Side-chain replacements in a nanobody designed against thioredoxin

The nanobody covers a surface of thioredoxin from Actinomadura sp. KC06 made of several loops and the adjoining parts of helices, with two tryptophans among its nonpolar side chains. All structures and outcomes here reflect a computational prediction of the interface, and none was measured.

Target sequence: MADETIVDVTSANYAQVMEMSNTKPVVLNFTAGWCHWCQVQKPYLQRYHDEDAGAWVWARVDVDRNPSIMRQYGVRGIPALVSVRKGSEYGSRFVGFDPSSPEALRAWLTNVIRNY

Starting binder sequence: QVQLQESGGGLVQAGGSLRLSCAASGITIKDNPMAWYRQTPGKQRERIAIIKSDGSASYVDSVKGRFTISRDDAKNTMYLQMNSLIPEDTAVYYCNLAVRLDFFYFFFWGRGTQVTVSS

Folding the sequences together gives this model.
């Protein structure tokens, strides 16, 4: 999908993704295909990203291919969401995903937008 | 306290074989995926093989057919059989354990073991 606000992060495009954080929040989504909780979270991330109409960049970091980015942020497990503005992490992180309480993720994303 | 200890690294001539082991203590590997990563000089660390709790495995193209990942849950140990080694396999090899928790996977890493393949 060529949506400008959904990007698969690599070492090659990392600097460009950080530049996107100069105009709107970048949400780094540390994830993997084998991660059950990541896959359960994904449709909620898609729904909320659609609802937010491009107000934040969904920047997906596959930890199998990008363990160095994971280490750079000190992320020790997945799923994990880290928000970035102007090249720097801000706010709290969202770690794990309880599918019985998807509203926690909705609220976290709302705060990411509001506190940018 | 969880600890992952790699062993079996060393110097080997091209065309040779090594078997790496990763012994876990303080936590069981049962029901948790495990992987081998390597970091070559001047390059980023990469996952080269993963084995799921059911024994299914997958590999990056550069090692397919030459390396075999396996696990022995009773001995709490993961292995990497490395055959037909080439100088490009020279790297530090790291063991990784992803522990399944409620709503989250927590990662543990070994310290790494050096593999050096001479031409």

Numbering is sequential along each chain, not by an antibody scheme. Initially, binder CDR3 residues F103, Y105 and F107 form backbone-to-backbone hydrogen bonds with target F97, I78 and R76, respectively. The binder framework meets target P67 and S68, and its R47 forms a salt bridge with target D64. Each step makes replacements in the parent, the best binder so far, and is compared with it.

Step 1. F103Y, F104L and F106Q alter three CDR3 phenylalanines. F103 lies against target W37, F97, D98 and P99, F104 against target G77, I78, V95 and G96, and F106 against target R76. The variant ranks lower and is dropped. Y103 keeps the old contacts, but L104 and Q106 only graze the target, suggesting that looser packing at these two positions is responsible.

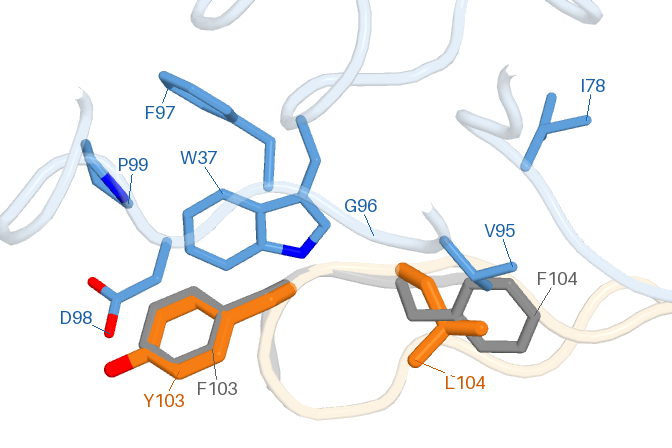
F103Y and F104L, with old side chains in gray and new ones in orange, near target W37, I78, V95 and F97 in blue. Each close-up shows one of several predicted models, with close polar atoms joined by dashes; the discussion ignores those that don't recur across predictions.

Step 2. P33I changes a CDR1 proline resting on target W34, and F104Y adds a hydroxyl to the ring beside target G77, I78, V95 and G96. The predicted effect is positive, and this design becomes the parent. Both residues keep their partners, and Y104 adds a hydrogen bond to the target G77 backbone. The framework gains contacts with target S11 and D64, while binder R100 leaves target H36. The added hydrogen bonding may help, though neither replacement can be credited alone.

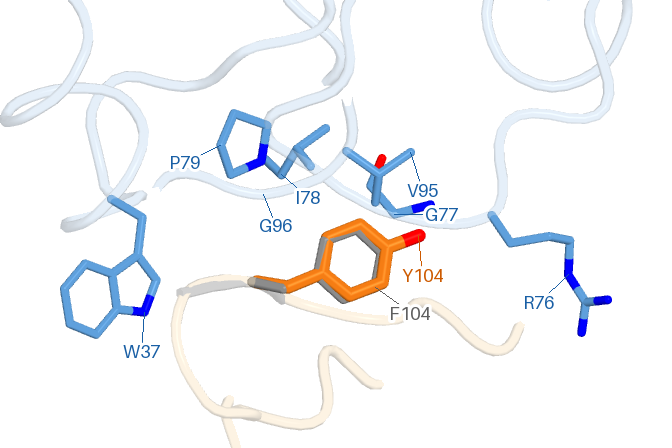
F104Y among target G77, I78, V95 and G96.

Step 3. K52M affects a CDR2 lysine with no stable target contact, while F107M replaces a ring packed against target W34, V63, M70 and I78. The variant scores about level with the parent, which is retained. M52 finds no stable partner, M107 loses target I78, and binder Y104 loses target G96. Either these losses cost little or K52M offsets them.

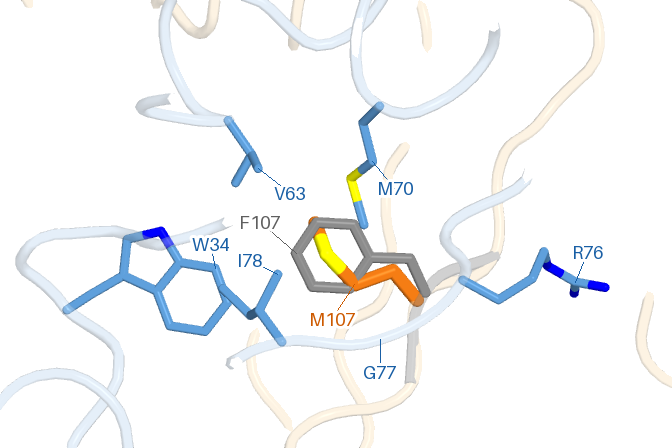
F107M with target W34, V63, M70 and I78.

Step 4. L101S, F103T and F107Y are combined. L101 only brushes target W37, whereas F103 and F107 pack around target W37 and W34, respectively. The result is far inferior by the score. The S101 backbone hydrogen-bonds to target W37, but T103 loses target W37 and P99, Y107 loses target V63 and I78, and some framework contacts with target D64 disappear. Threonine is probably too small for its site, and a hydroxyl may fit poorly in the nonpolar surroundings of position 107.

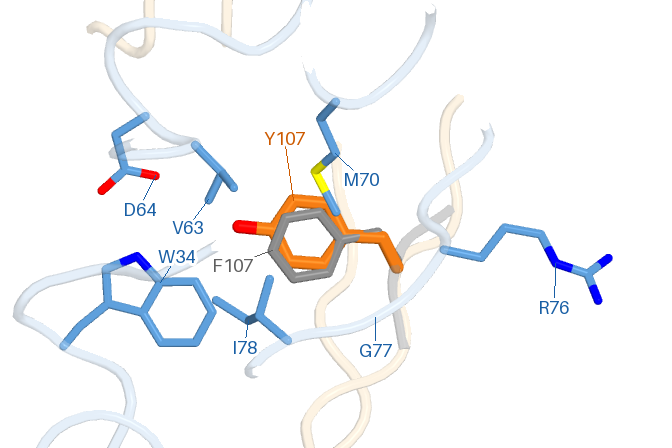
F107Y beside target W34, V63, M70 and I78.

Step 5. D102G removes a CDR3 carboxylate that has no steady partner, and F106L exchanges the ring lying on target R76 for leucine. The variant ranks higher, and both replacements are carried forward. L106 still rests on target R76, the G102 backbone hydrogen-bonds to target W37, and binder R100 now packs against that tryptophan. Glycine allows unusual backbone angles and may let the loop settle closer, although its effect is not isolated.

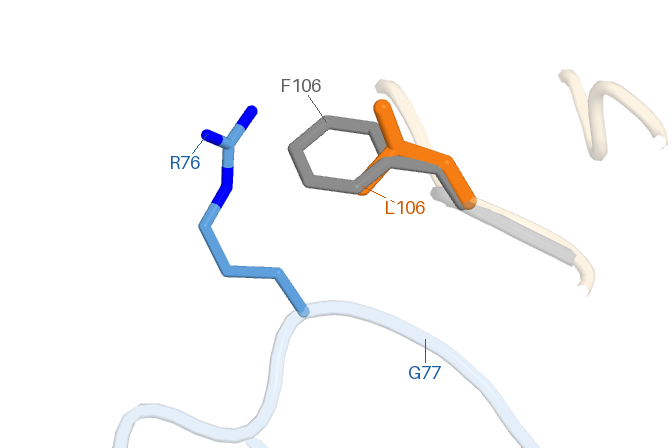
F106L next to target R76 and G77.

Step 6. A57T, at a CDR2 position without stable contacts, accompanies F107M at the site formed by target W34, V63, M70 and I78. This design scores below the parent. T57 remains unengaged and M107 reaches the same residues as the ring, while binder Y37 trades packing on target P67 for a hydrogen bond to target D64. Flexible methionine may fill the site less well than a flat, rigid ring.

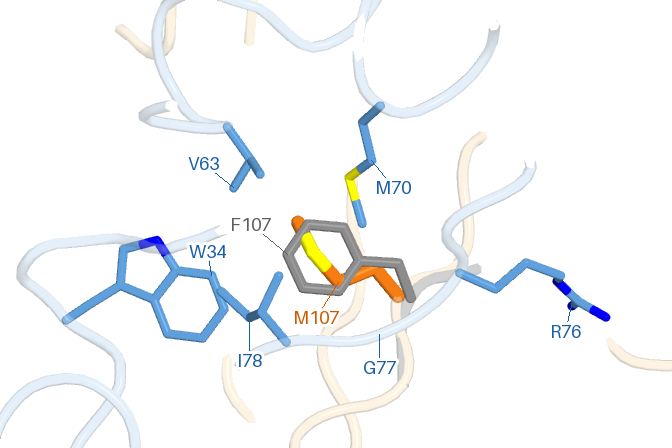
F107M near target W34, V63, M70 and R76.

Step 7. I50V shortens a CDR2 residue touching target W34. F103N and Y104M replace the ring by target W37 and P99 and the tyrosine hydrogen-bonded to target G77. The predicted effect is strongly negative. V50 no longer reaches the target, N103 loses target P99, and M104 loses the hydrogen bond along with target I78 and G96. Framework contacts also thin, so the cost probably reflects packing lost in several places.

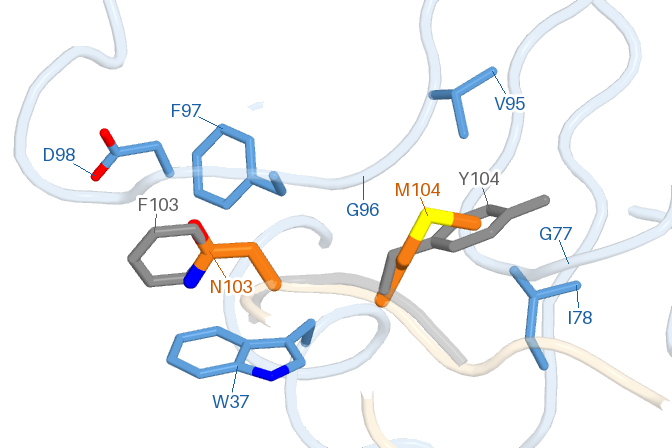
F103N and Y104M with target W37, G77, V95 and F97.

Step 8. R100E reverses the charge of a residue lying on target W37, and F107M again replaces the ring contacting target W34, V63, M70 and I78. The pair ranks lower. E100 hydrogen-bonds to target W37, but M107 packs only against target W34, and the framework loses contacts with target S11 and P67. Taken with step 6, this points to methionine as the likelier cause.

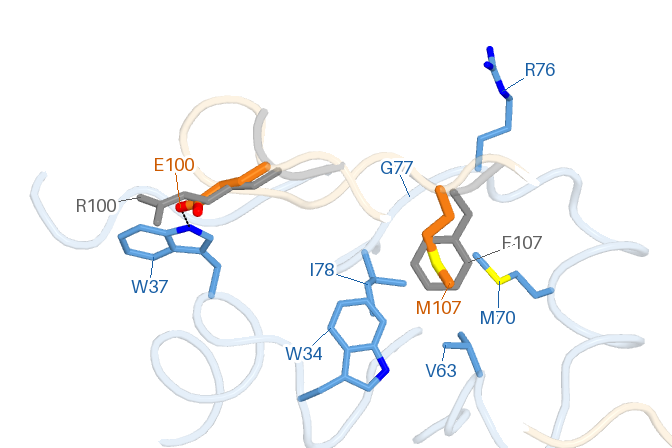
F107M and R100E with target W34, W37, V63 and M70.

Step 9. Y105S and F107T put small polar side chains in place of the ring on target W34, C35 and W37 and the ring on target W34, V63, M70 and I78. The variant scores far below the parent. The prediction gives no reliable placement of the binder, so new contacts cannot be described. The two rings together plausibly anchor CDR3.

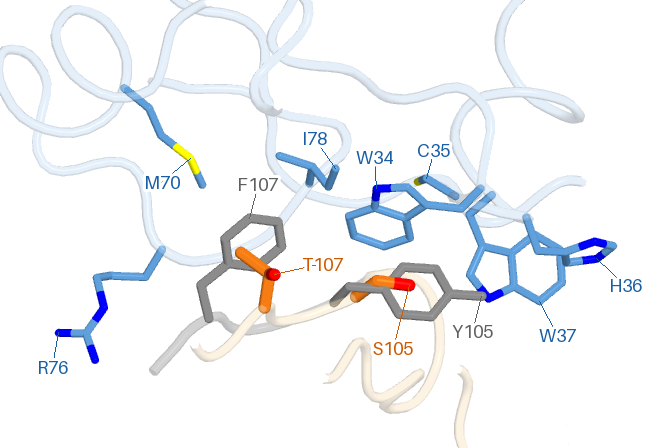
Y105S and F107T with target W34, C35, W37 and M70.

Step 10. F103V shrinks the side chain spanning target W37, F97, D98 and P99, while Y105F removes the hydroxyl from the ring on target W34, C35 and W37. By the score, this design is inferior. F105 preserves the tyrosine's contacts, whereas V103 gains target G96 but loses target D98 and P99. Valine's shorter reach is the more evident explanation, though the missing hydroxyl may also matter.

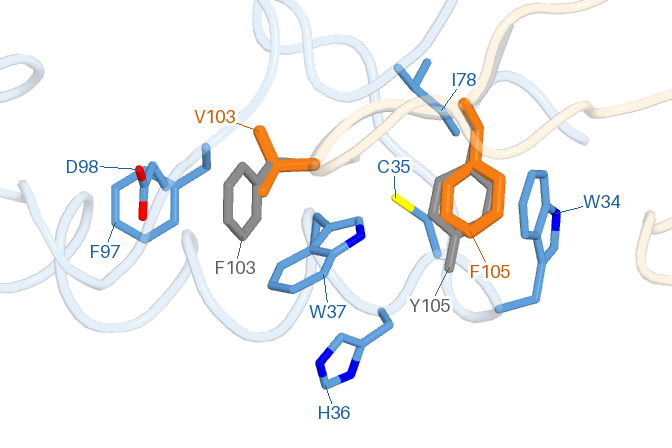
Y105F and F103V near target W34, C35, W37 and F97.

Step 11. K52M, V99K and R100E are made together. In the parent, K52 grazes target W34, binder V99 has no stable contact, and R100 rests on target W37. The variant scores above the parent and succeeds it. M52 packs against target W34, E100 hydrogen-bonds to target W37, and K99 stays unengaged. Methionine suits an indole face and a carboxylate can accept a bond from the indole NH, so both may contribute. If so, F107M may have masked their benefit in steps 3 and 8.

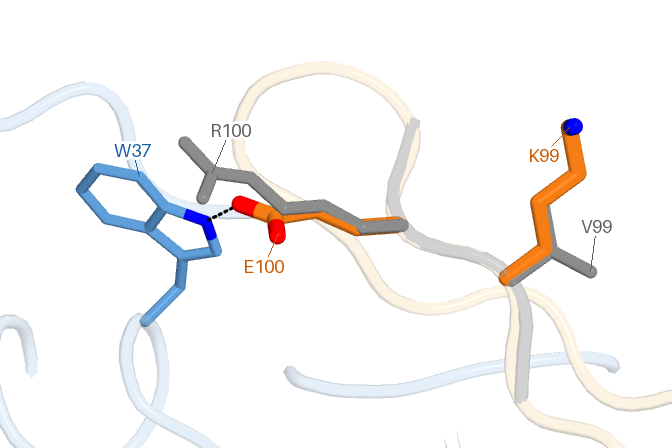
R100E and V99K with target W37.

Step 12. F103Y adds a hydroxyl to the ring by target W37 and P99, and F107L replaces the ring against target W34, V63, M70 and I78. The design ranks much lower. Y103 keeps its contacts, but L107 loses target V63 and I78, and the framework gives up contacts with target S11 and P67. Leucine appears too short to span this site.

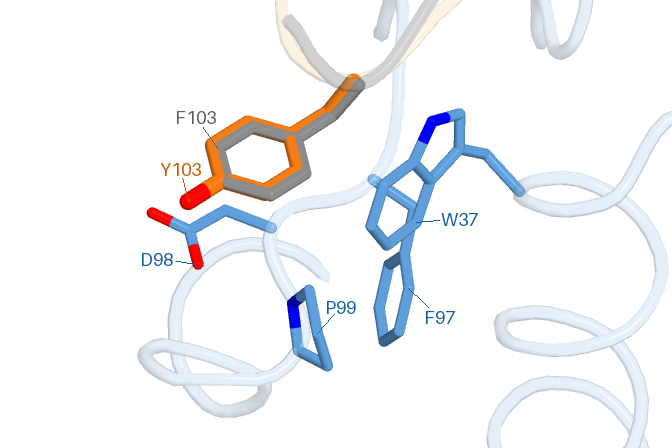
F103Y beside target W37, F97, D98 and P99.

Step 13. T28S in CDR1 and G55D in CDR2 change residues that make no steady contact with the target. The predicted effect is about neutral, and the parent stands. Neither new residue engages the target, which probably explains the indifference.

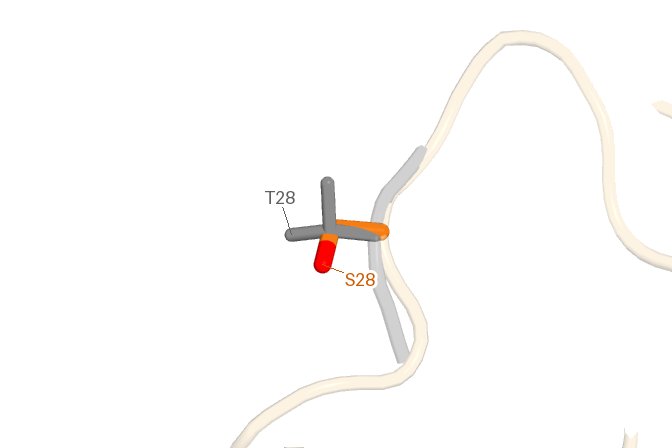
T28S, with no target residue near enough to be drawn.

Step 14. K30S and S58D alter positions without stable contacts, and L106E places a carboxylate where leucine lies on target R76. The ranking is essentially unchanged, and none is adopted. S30 and D58 remain unengaged, while E106 forms a salt bridge with target R76. The ion pair may only repay the cost of desolvating its charges and surrendering leucine's packing.

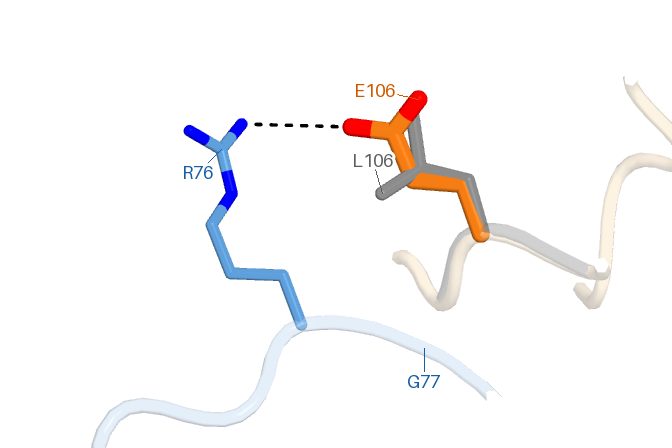
L106E next to target R76 and G77.

Step 15. E100Q neutralizes the glutamate hydrogen-bonded to target W37, and F103Y modifies the ring against target W37, F97, D98 and P99. The variant scores on a par with the parent, which is kept. Q100 only brushes the tryptophan, and Y103 retains the ring's contacts. Tyrosine thus seems tolerated here, and the E100 hydrogen bond may be worth little by itself.

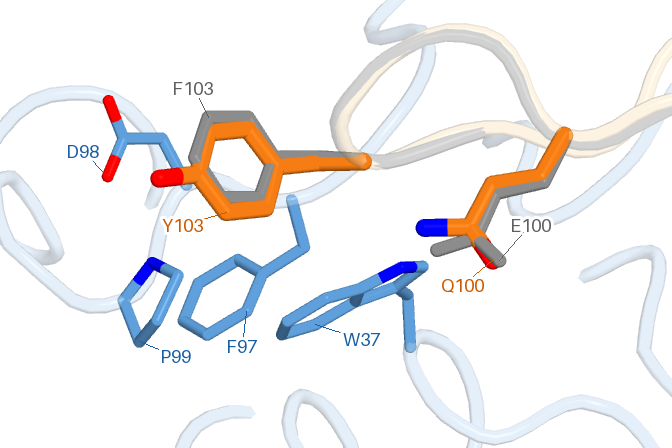
F103Y and E100Q with target W37, F97, D98 and P99.

Step 16. S58D, outside the contact surface, is paired with F107L at the site lined by target W34, V63, M70 and I78. The predicted effect is negative. D58 has no stable partner, while L107 again loses target V63 and I78, with the same framework changes as in step 12. Because S58D was part of a neutral variant in step 14, leucine is the probable cause. The larger fall in step 12 suggests that F103Y may add a cost in combination.

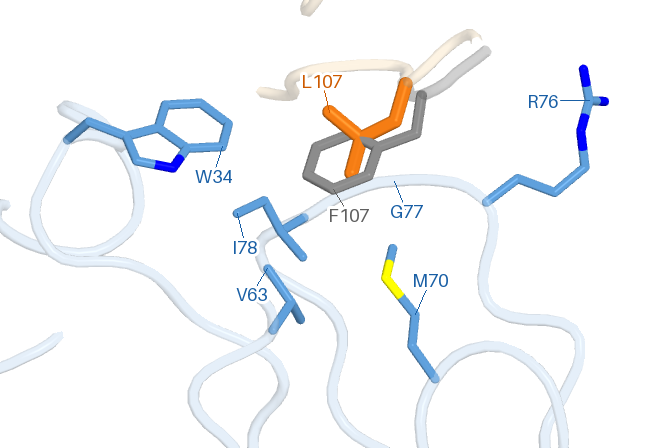
F107L among target W34, V63, M70 and I78.

Step 17. Y104N and Y105V replace adjacent tyrosines, the first on target G77, V95 and G96 and the second on target W34, C35 and W37. The variant ranks far lower. N104 hydrogen-bonds to the target I78 backbone but packs only on target G96, V105 packs only on target W34, and binder I50 loses that tryptophan. A new hydrogen bond apparently cannot make up for so much lost aromatic surface.

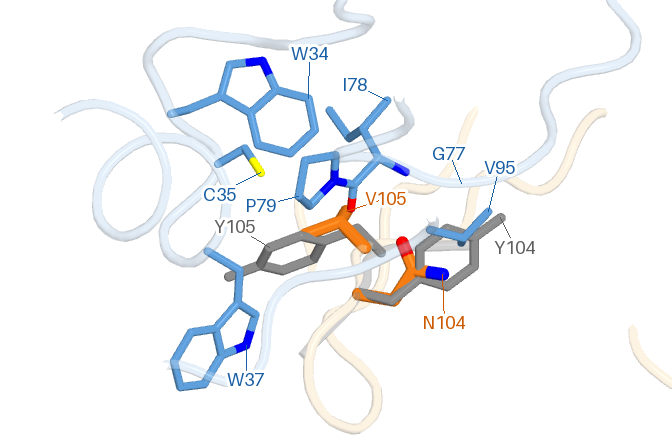
Y105V and Y104N near target W34, C35, W37, I78 and V95.

The best design overall comes from step 11 and carries P33I, K52M, V99K, R100E, D102G, F104Y and F106L. It ranks far higher than the starting binder, and its interface is predicted with confidence.

Final binder sequence: QVQLQESGGGLVQAGGSLRLSCAASGITIKDNIMAWYRQTPGKQRERIAIIMSDGSASYVDSVKGRFTISRDDAKNTMYLQMNSLIPEDTAVYYCNLAKELGFYYLFFWGRGTQVTVSS

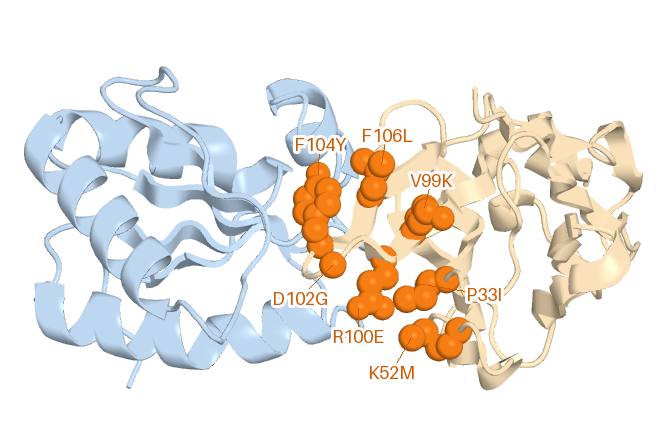
The whole final complex, with the target in pale blue, the binder in pale orange and side chains that differ from the start as orange spheres.

Against this target, the predictions favor a CDR3 that pairs its backbone with target R76, I78 and F97 while covering the nearby surface with aromatic rings. Binder position 107 does best with phenylalanine, which spans target W34, V63, M70 and I78. Position 105 favors tyrosine across target W34, C35 and W37, and position 103 a ring reaching from target W37 to P99. Tyrosine is favored at 104, although its hydrogen bond to target G77 is absent from the final model. Position 106 accepts leucine or glutamate against target R76.

Around this core, the predictions favor nonpolar binder residues at 33, 50 and 52 against target W34, glycine at 102 beside target W37, and intact framework contacts with target D64 and P67, with the caveat that every gain came from grouped replacements. They argue against small or nonaromatic side chains at binder positions 103 to 105, and against methionine, leucine, threonine or tyrosine at 107. Backbone hydrogen bonds persist in many lower-ranked variants, so high predicted affinity appears to depend on the side-chain packing around them as well.